An arginine stands out at this site, set in a β-strand with an aspartate on one side and a pair of valines on the other. The target is the histone acetyltransferase Rv0428c-like SH3 domain-containing protein from Nocardiaceae, possibly just one domain of it, and the binder is a 124-residue nanobody. None of these binders has been made or assayed, so all structures and binding effects are predictions.

Target sequence: MTSREPGPPVIGGRVVVRYRLPPGGSHPLTDVIGTLEQLEPTVVIRTADDRVVEIERADIVRLKALGPKPVRRSDGRVR

Starting nanobody: QVQLQESGGGLEQAGDSLRLSCAASGLTVSSYGMGWFRQAPGKEREFVAYILGGTNTAYYTNSVKGRFTISRDNAKNTVYLQMNSLKPEDTAVYYCARGRKGVFYNDPSGVDYWGQGTQVTVSS

In silico complex, binder last:
């Protein structure tokens, strides 16, 4: 079922998070894609290269479940 | 100005335990993620442990899982690293760090403030 929107985000699932960055950077927003490890009290994402980010829930603009990683290169590659 | 001061380093034998302390001044430890990094001679500074702001949830590099524990005492404005079952490969200068929320905290580039470092040496 790789072509349909997944259900709501769940712990252990692949997600994309768009969130506000701390002041002082050149960009106000960024995206992160990874495995959702925690939803409360903060959102924690582990990327495929084993980096971890903690995001205040108030800074999240969008949190969305993704489908499985693409198997081959395609036009549907996500950021 | 903001300071992070590590203490507790020293010379230990393999299998021993040691606790590092990181006292903060000019900043609070309770509202930010705090971490420990280490640097062995001739190597890049590497992530060891991180404790999330506000929840005490902790993350560790694989080589220290089950042996090291990071903790925080908000009343003393201090972060600790309990190091058990020390190995010669743990020999390094250990640095306390305060990370920015919203950036990767197992990445040195996400660190706002570094301590001065404390040497840990483990003989075999």
């Amino acid at each position: 079922m790789t072509s349909r929107e997944p259900g709501p985000p769940v712990i252990g699932g692949r997600v994309v998070v768009r969130y506000r960055l701390p002041p002082g950077g050149s960009h106000p927003l960024t995206d992160v894609i990874g495995t959702l490890e925690q939803l409360e009290p903060t959102v924690v994402i582990r990327t495929a290269d084993d980096r971890v980010v903690e995001i205040e829930r108030a800074d999240i603009v969008r949190l969305k479940a993704l489908g499985p990683k693409p198997v081959r290169r395609s036009d549907g590659r996500v950021r | 100005q903001v300071q992070l001061q590590e203490s507790g380093g020293g010379l230990e034998q393999a299998g021993d335990s040691l606790r590092l302390s990181c006292a903060a001044s000019g900043l609070t430890v309770s509202s930010y993620g705090m971490g420990w990094f280490r640097q062995a001679p001739g190597k890049e500074r590497e992530f060891v442990a991180y404790i999330l702001g506000g929840t005490n949830t902790a993350y560790y590099t694989n080589s220290v899982k089950g042996r090291f524990t990071i903790s925080r005492d908000n009343a003393k404005n201090t972060v600790y690293l309990q190091m058990n079952s020390l190995k010669p490969e743990d020999t390094a200068v250990y640095y306390c760090a305060r990370g920015r929320k919203g950036v990767f905290y197992n990445d040195p580039s996400g660190v706002d403030y570094w301590g001065q470092g404390t040497q840990v040496t483990v003989s075999s």

Numbering runs sequentially along each chain, without an antibody scheme. Each step mutates the current lead, meaning the best design so far, and is judged against it.

## Step 1: positions 55 and 101

T55→Y in CDR2 and K101→I in CDR3 are together predicted to impair binding. Neither the starting nanobody nor this variant can be placed reliably on the target, so there are no contacts to explain the result. The starting design remains the current lead.

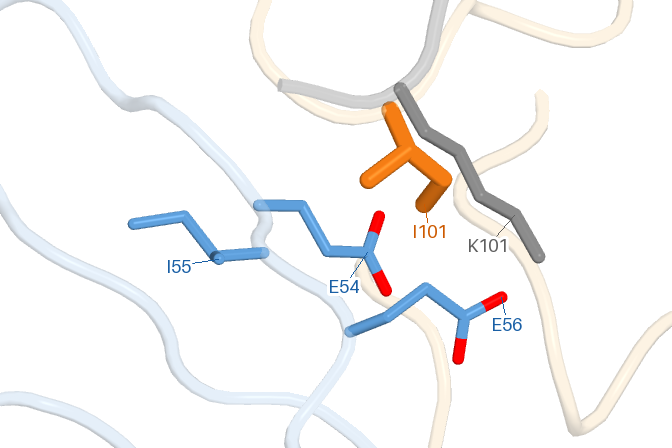
K101→I near target E54, I55 and E56, with the old side chain in gray, the new one in orange and target residues in blue, as in all the close-ups. Each close-up shows one of several predicted models, with close polar atoms joined by dashes; some don't hold up in repeat predictions, and the text doesn't count them.

## Step 2: positions 103 and 107

With V103→F and D107→E, both in CDR3, predicted affinity rises. The nanobody now has a well-defined binding mode: F103 rests against target P22, and E107 forms a salt bridge with target R51. Aromatic rings sit well on proline, and glutamate reaches farther than aspartate, so either mutation could be responsible. Both are carried forward.

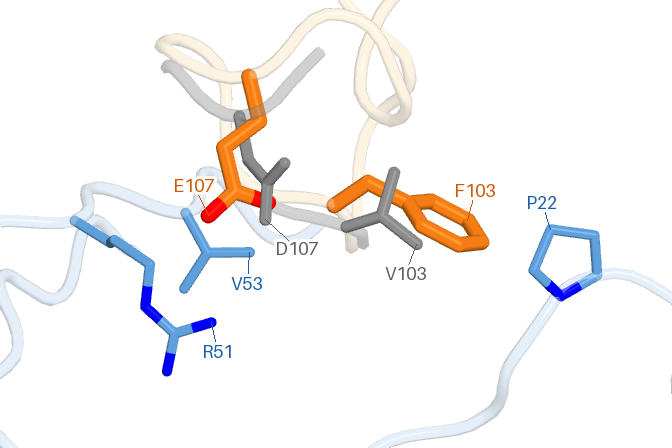
V103→F and D107→E with target P22, R51 and V53.

## Step 3: positions 106 and 107

The CDR3 pair N106→D and E107→Y is expected to hurt. In the current lead, N106 hydrogen-bonds to the backbone of target D50 and lies against R51, while E107 pairs with R51. The variant has no dependable placement. Losing the salt bridge or bringing an acid near D50 could each explain this, and neither mutation is kept.

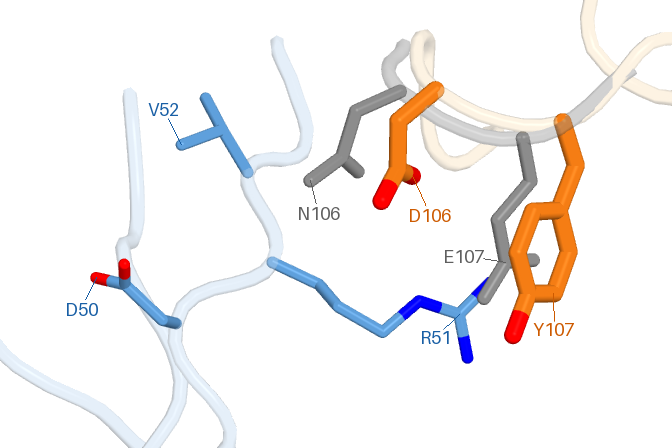
N106→D and E107→Y beside target D50, R51 and V52.

## Step 4: position 106

N106→I alone is predicted to be deleterious. The amide that bonded to the target's D50 backbone is gone, and the binding mode becomes uncertain. A nonpolar, β-branched side chain may fit poorly against this stretch of backbone. N106 stays.

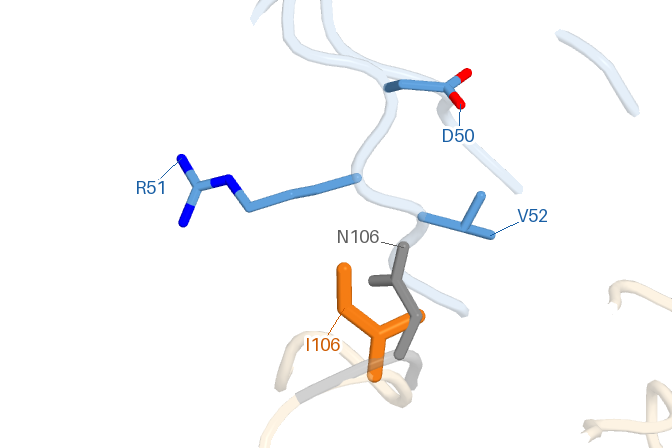
N106→I beside target D50, R51 and V52.

## Step 5: positions 32 and 101

A variant with Y32→D in CDR1 and K101→P in CDR3 is expected to be a weaker binder. Binder Y32 has no consistent target contact, whereas K101 forms a salt bridge with target E56. The variant cannot be positioned with confidence. Proline removes the charge and constrains the loop, a plausible cause, but Y32→D may contribute too. Both are dropped.

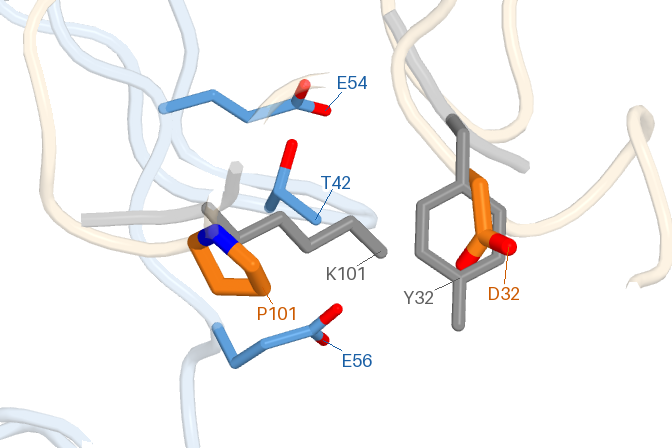
K101→P and Y32→D, with target T42, E54 and E56.

## Step 6: position 104

F104→K in CDR3 is predicted to impair binding. The phenylalanine ring lies on a patch formed by target V32, T47, R51, V52 and V53, and with lysine the complex is no longer well defined. A flexible, positive side chain probably suits neither the valines nor the neighboring arginine. F104 is retained.

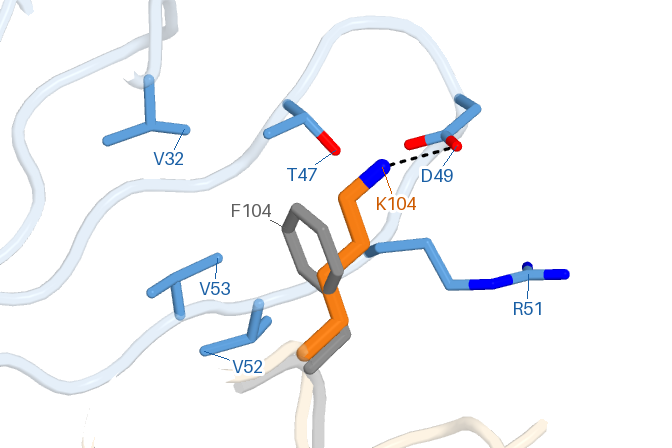
F104→K among target V32, T47, D49, R51, V52 and V53.

## Step 7: position 104

Predicted affinity falls with F104→M. Methionine is hydrophobic, yet it also leaves the nanobody without a reliable placement. This suggests that the target patch around T47 and V53 needs the broad, rigid face of a ring as well as nonpolar character. The current lead is unchanged.

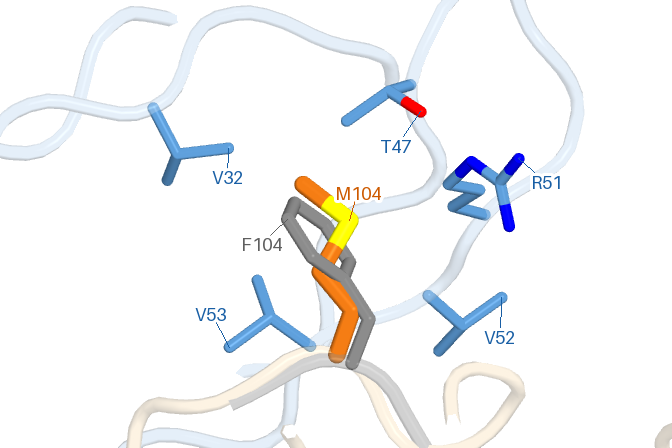
F104→M among target V32, T47, R51, V52 and V53.

## Step 8: position 104

F104→Y is predicted to be neutral. Tyrosine keeps the contacts with target T47, R51, V52 and V53, though not with V32. Set beside lysine and methionine, this points to the aromatic ring as the important feature, with the hydroxyl merely tolerated. The current lead keeps F104.

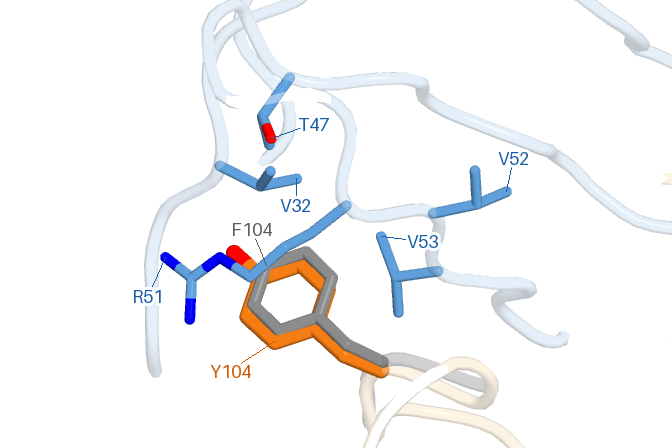
F104→Y among target V32, T47, R51, V52 and V53.

## Step 9: positions 59 and 106

Combining Y59→S in CDR2 with N106→R in CDR3 is expected to hurt. Y59 hydrogen-bonds to target E37 and leans on R46 and V52, while serine makes no lasting contact. R106 trades the asparagine's contacts for a salt bridge with target D50, but also approaches the like-charged R46. The cost could come from the missing ring, the repulsion or both, and neither mutation is adopted.

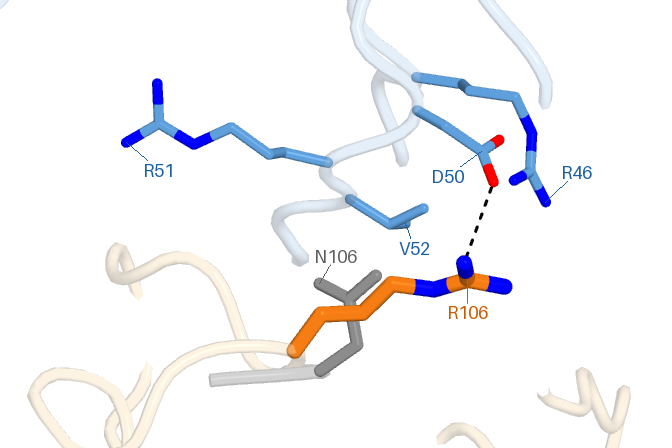
N106→R with target R46, D50, R51 and V52.

## Step 10: position 102

With G102→M in CDR3, predicted affinity falls sharply. The glycine's backbone hydrogen-bonds to target Y19 and to the backbone of target E54, and methionine leaves no credible binding mode. The loop probably runs too close to the target here to admit a large side chain, or needs a conformation that favors glycine. G102 stays.

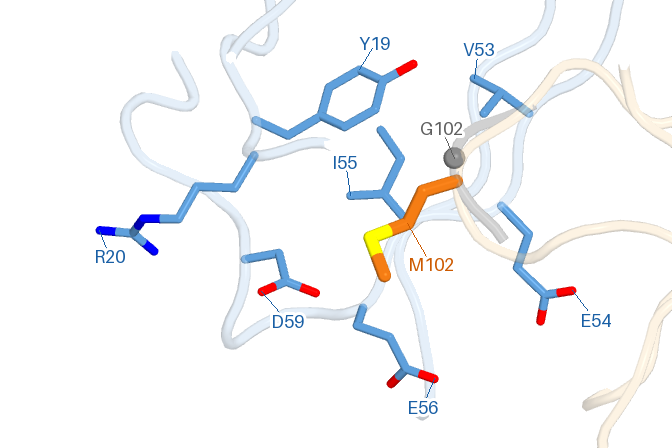
G102→M with nearby target residues including Y19, V53, E54 and I55.

## Step 11: position 106

N106→W is expected to make little difference to binding. Tryptophan gives up the hydrogen bond to the target's D50 backbone but lies against both R51 and V52. That bond is therefore apparently replaceable, perhaps because a large flat ring supplies packing that isoleucine could not. The current lead still has N106.

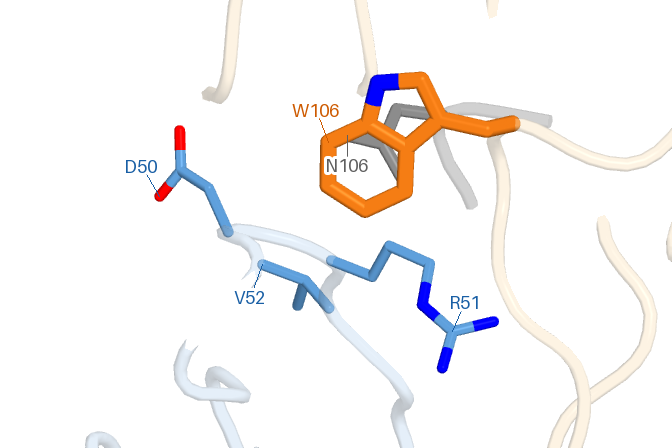
N106→W beside target D50, R51 and V52.

## Step 12: position 106

N106→Q is predicted to improve binding greatly. Glutamine preserves the hydrogen bond to the target's D50 backbone and the contact with R51, and adds a hydrogen bond to the backbone of V52. Elsewhere, binder K101 gains contact with target E54. The extra methylene likely lets the amide bridge backbone groups that asparagine could not span. Q106 joins the current lead.

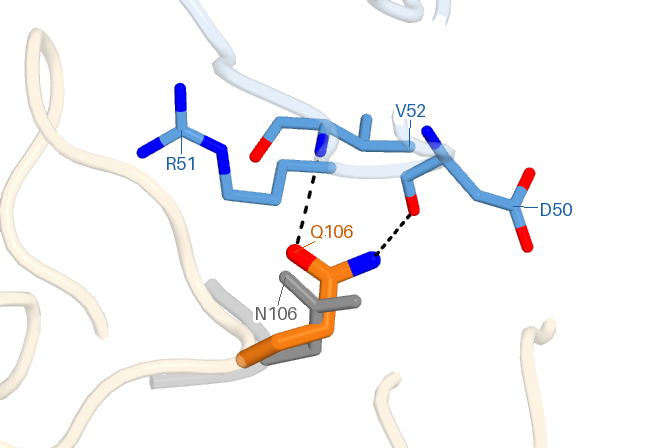
N106→Q beside target D50, R51 and V52.

## Step 13: positions 50 and 54

Y50→W with G54→L, both in CDR2, is predicted to be deleterious. Binder Y50 only grazes target E54, and tryptophan has no persistent contact. Leucine turns the glycine's faint contact with target P41 into packing against P41 and T42.

The neighbors change too. Binder G53 gains a backbone hydrogen bond to target E54, and binder T55 settles against P41. However, binder L52 loses target V44, and binder T55 and Y59 lose their hydrogen bonds to Q38 and E37. The added bulk may shift CDR2, though neither mutation can be singled out. Both are discarded.

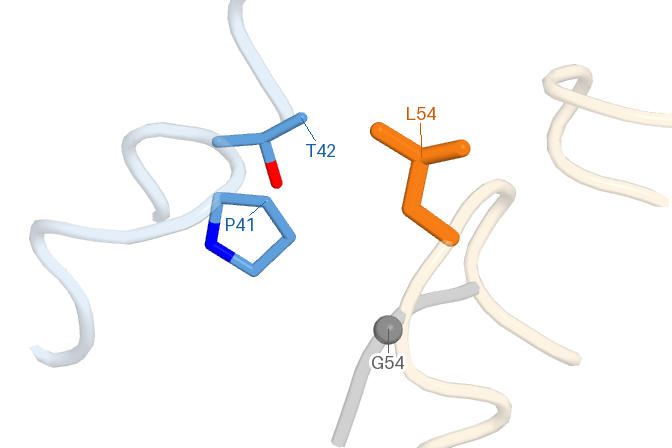
G54→L next to target P41 and T42.

## Step 14: position 30

S30→N in CDR1 leaves predicted affinity about the same. Neither side chain engages the target consistently, as fits a position outside the interface. The hydrogen bond from binder T55 to target Q38 disappears at no evident cost. S30 is kept.

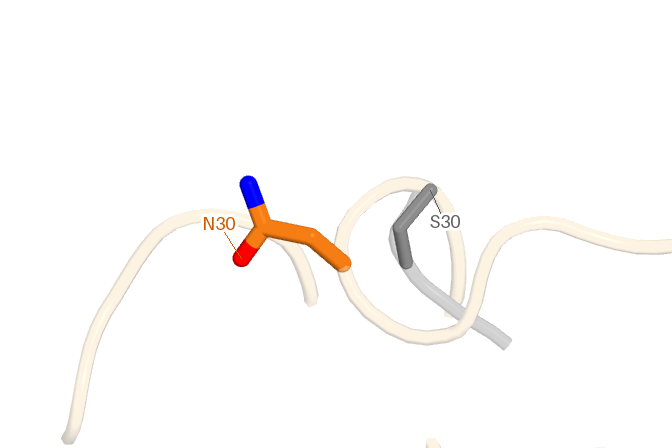
S30→N, with no target residue close enough to be drawn.

## Step 15: position 100

R100→G in CDR3 is expected to give a much weaker binder. The arginine only brushes target P22, yet without it the nanobody has no trustworthy placement. So slight a contact does not explain the loss. R100 may support the shape of CDR3, or glycine may make the loop too flexible. The arginine stays.

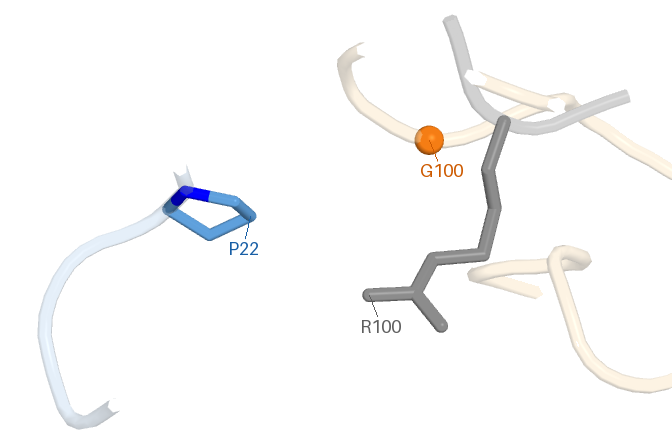
R100→G near target P22.

## Step 16: position 59

Y59→F in CDR2 is predicted to be neutral. The ring still touches target V52, but the hydrogen bond to E37 and the contact with R46 are lost. Meanwhile, binder Y105 moves its side chain from target V52 to E54, where it makes a hydrogen bond. The Y59 hydroxyl seems dispensable, or this rearrangement compensates for it. The current lead retains Y59.

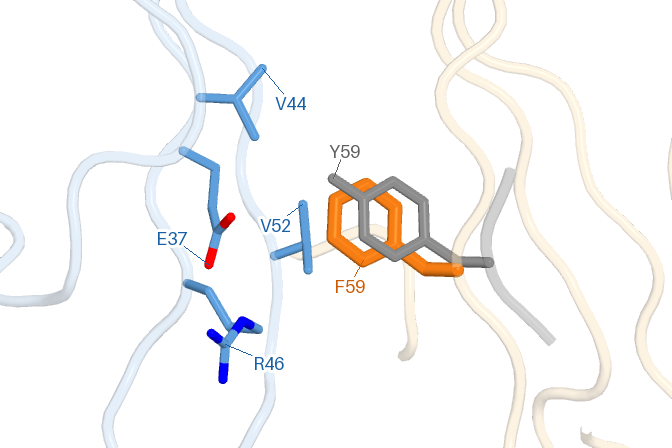
Y59→F with target E37, V44, R46 and V52.

## Step 17: position 105

Y105→I in CDR3 is predicted to be beneficial. Both residues make a backbone-to-backbone hydrogen bond with target V52 and rest against it. Elsewhere, binder L52, T55 and Y59 lose their contacts with target V44, Q38 and R46, respectively, so the contacts do not account for the gain. One possibility is that β-branched isoleucine favors the extended backbone needed to pair with a strand. I105 is carried forward.

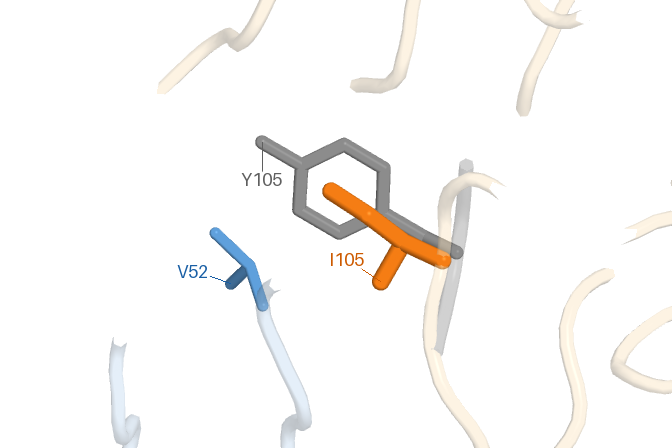
Y105→I against target V52.

## What this target wants from a binder

The best design overall is the one from step 17, carrying V103→F, Y105→I, N106→Q and D107→E. It is expected to be a far stronger binder than the start, and its interface is modelled with confidence.

Final nanobody: QVQLQESGGGLEQAGDSLRLSCAASGLTVSSYGMGWFRQAPGKEREFVAYILGGTNTAYYTNSVKGRFTISRDNAKNTVYLQMNSLKPEDTAVYYCARGRKGFFIQEPSGVDYWGQGTQVTVSS

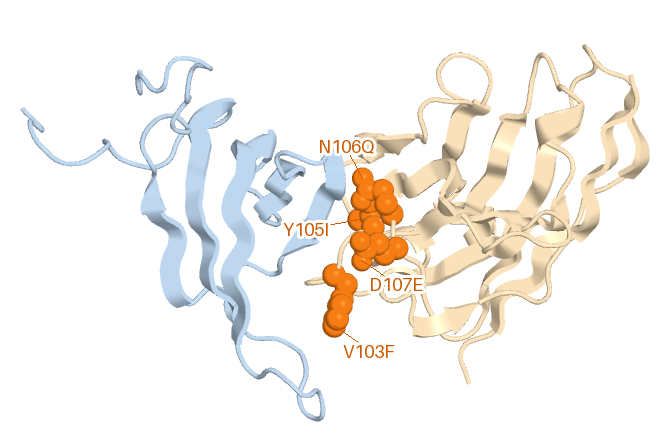
The final complex, with the target in pale blue, the binder in pale orange and the side chains that differ from the start as orange spheres.

The predictions favor a CDR3 that runs along the target from D50 to E56 and hydrogen-bonds to its backbone. On the binder, that means glycine at 102 against target E54 and Y19, isoleucine at 105 against V52, and glutamine at 106 to reach the backbone of D50 and V52. Position 104 needs an aromatic ring, phenylalanine or tyrosine, over target T47, R51, V52 and V53.

Around this core, the favored design has F103 on target L21 and P22, with salt bridges from K101 to target E56 and from E107 to target R51. These three positions were only changed alongside others, so their individual worth is less certain. CDR2 adds support, with binder L52 on target E54, T55 on P41 and a ring at 59 on V52.

The predictions argue against lysine or methionine at 104, isoleucine at 106, and most strongly against methionine at 102 or glycine in place of R100, despite how little that arginine touches the target. Charged residues at 106 and extra bulk at binder positions 50 and 54 also look unfavorable, though that evidence comes only from paired mutations.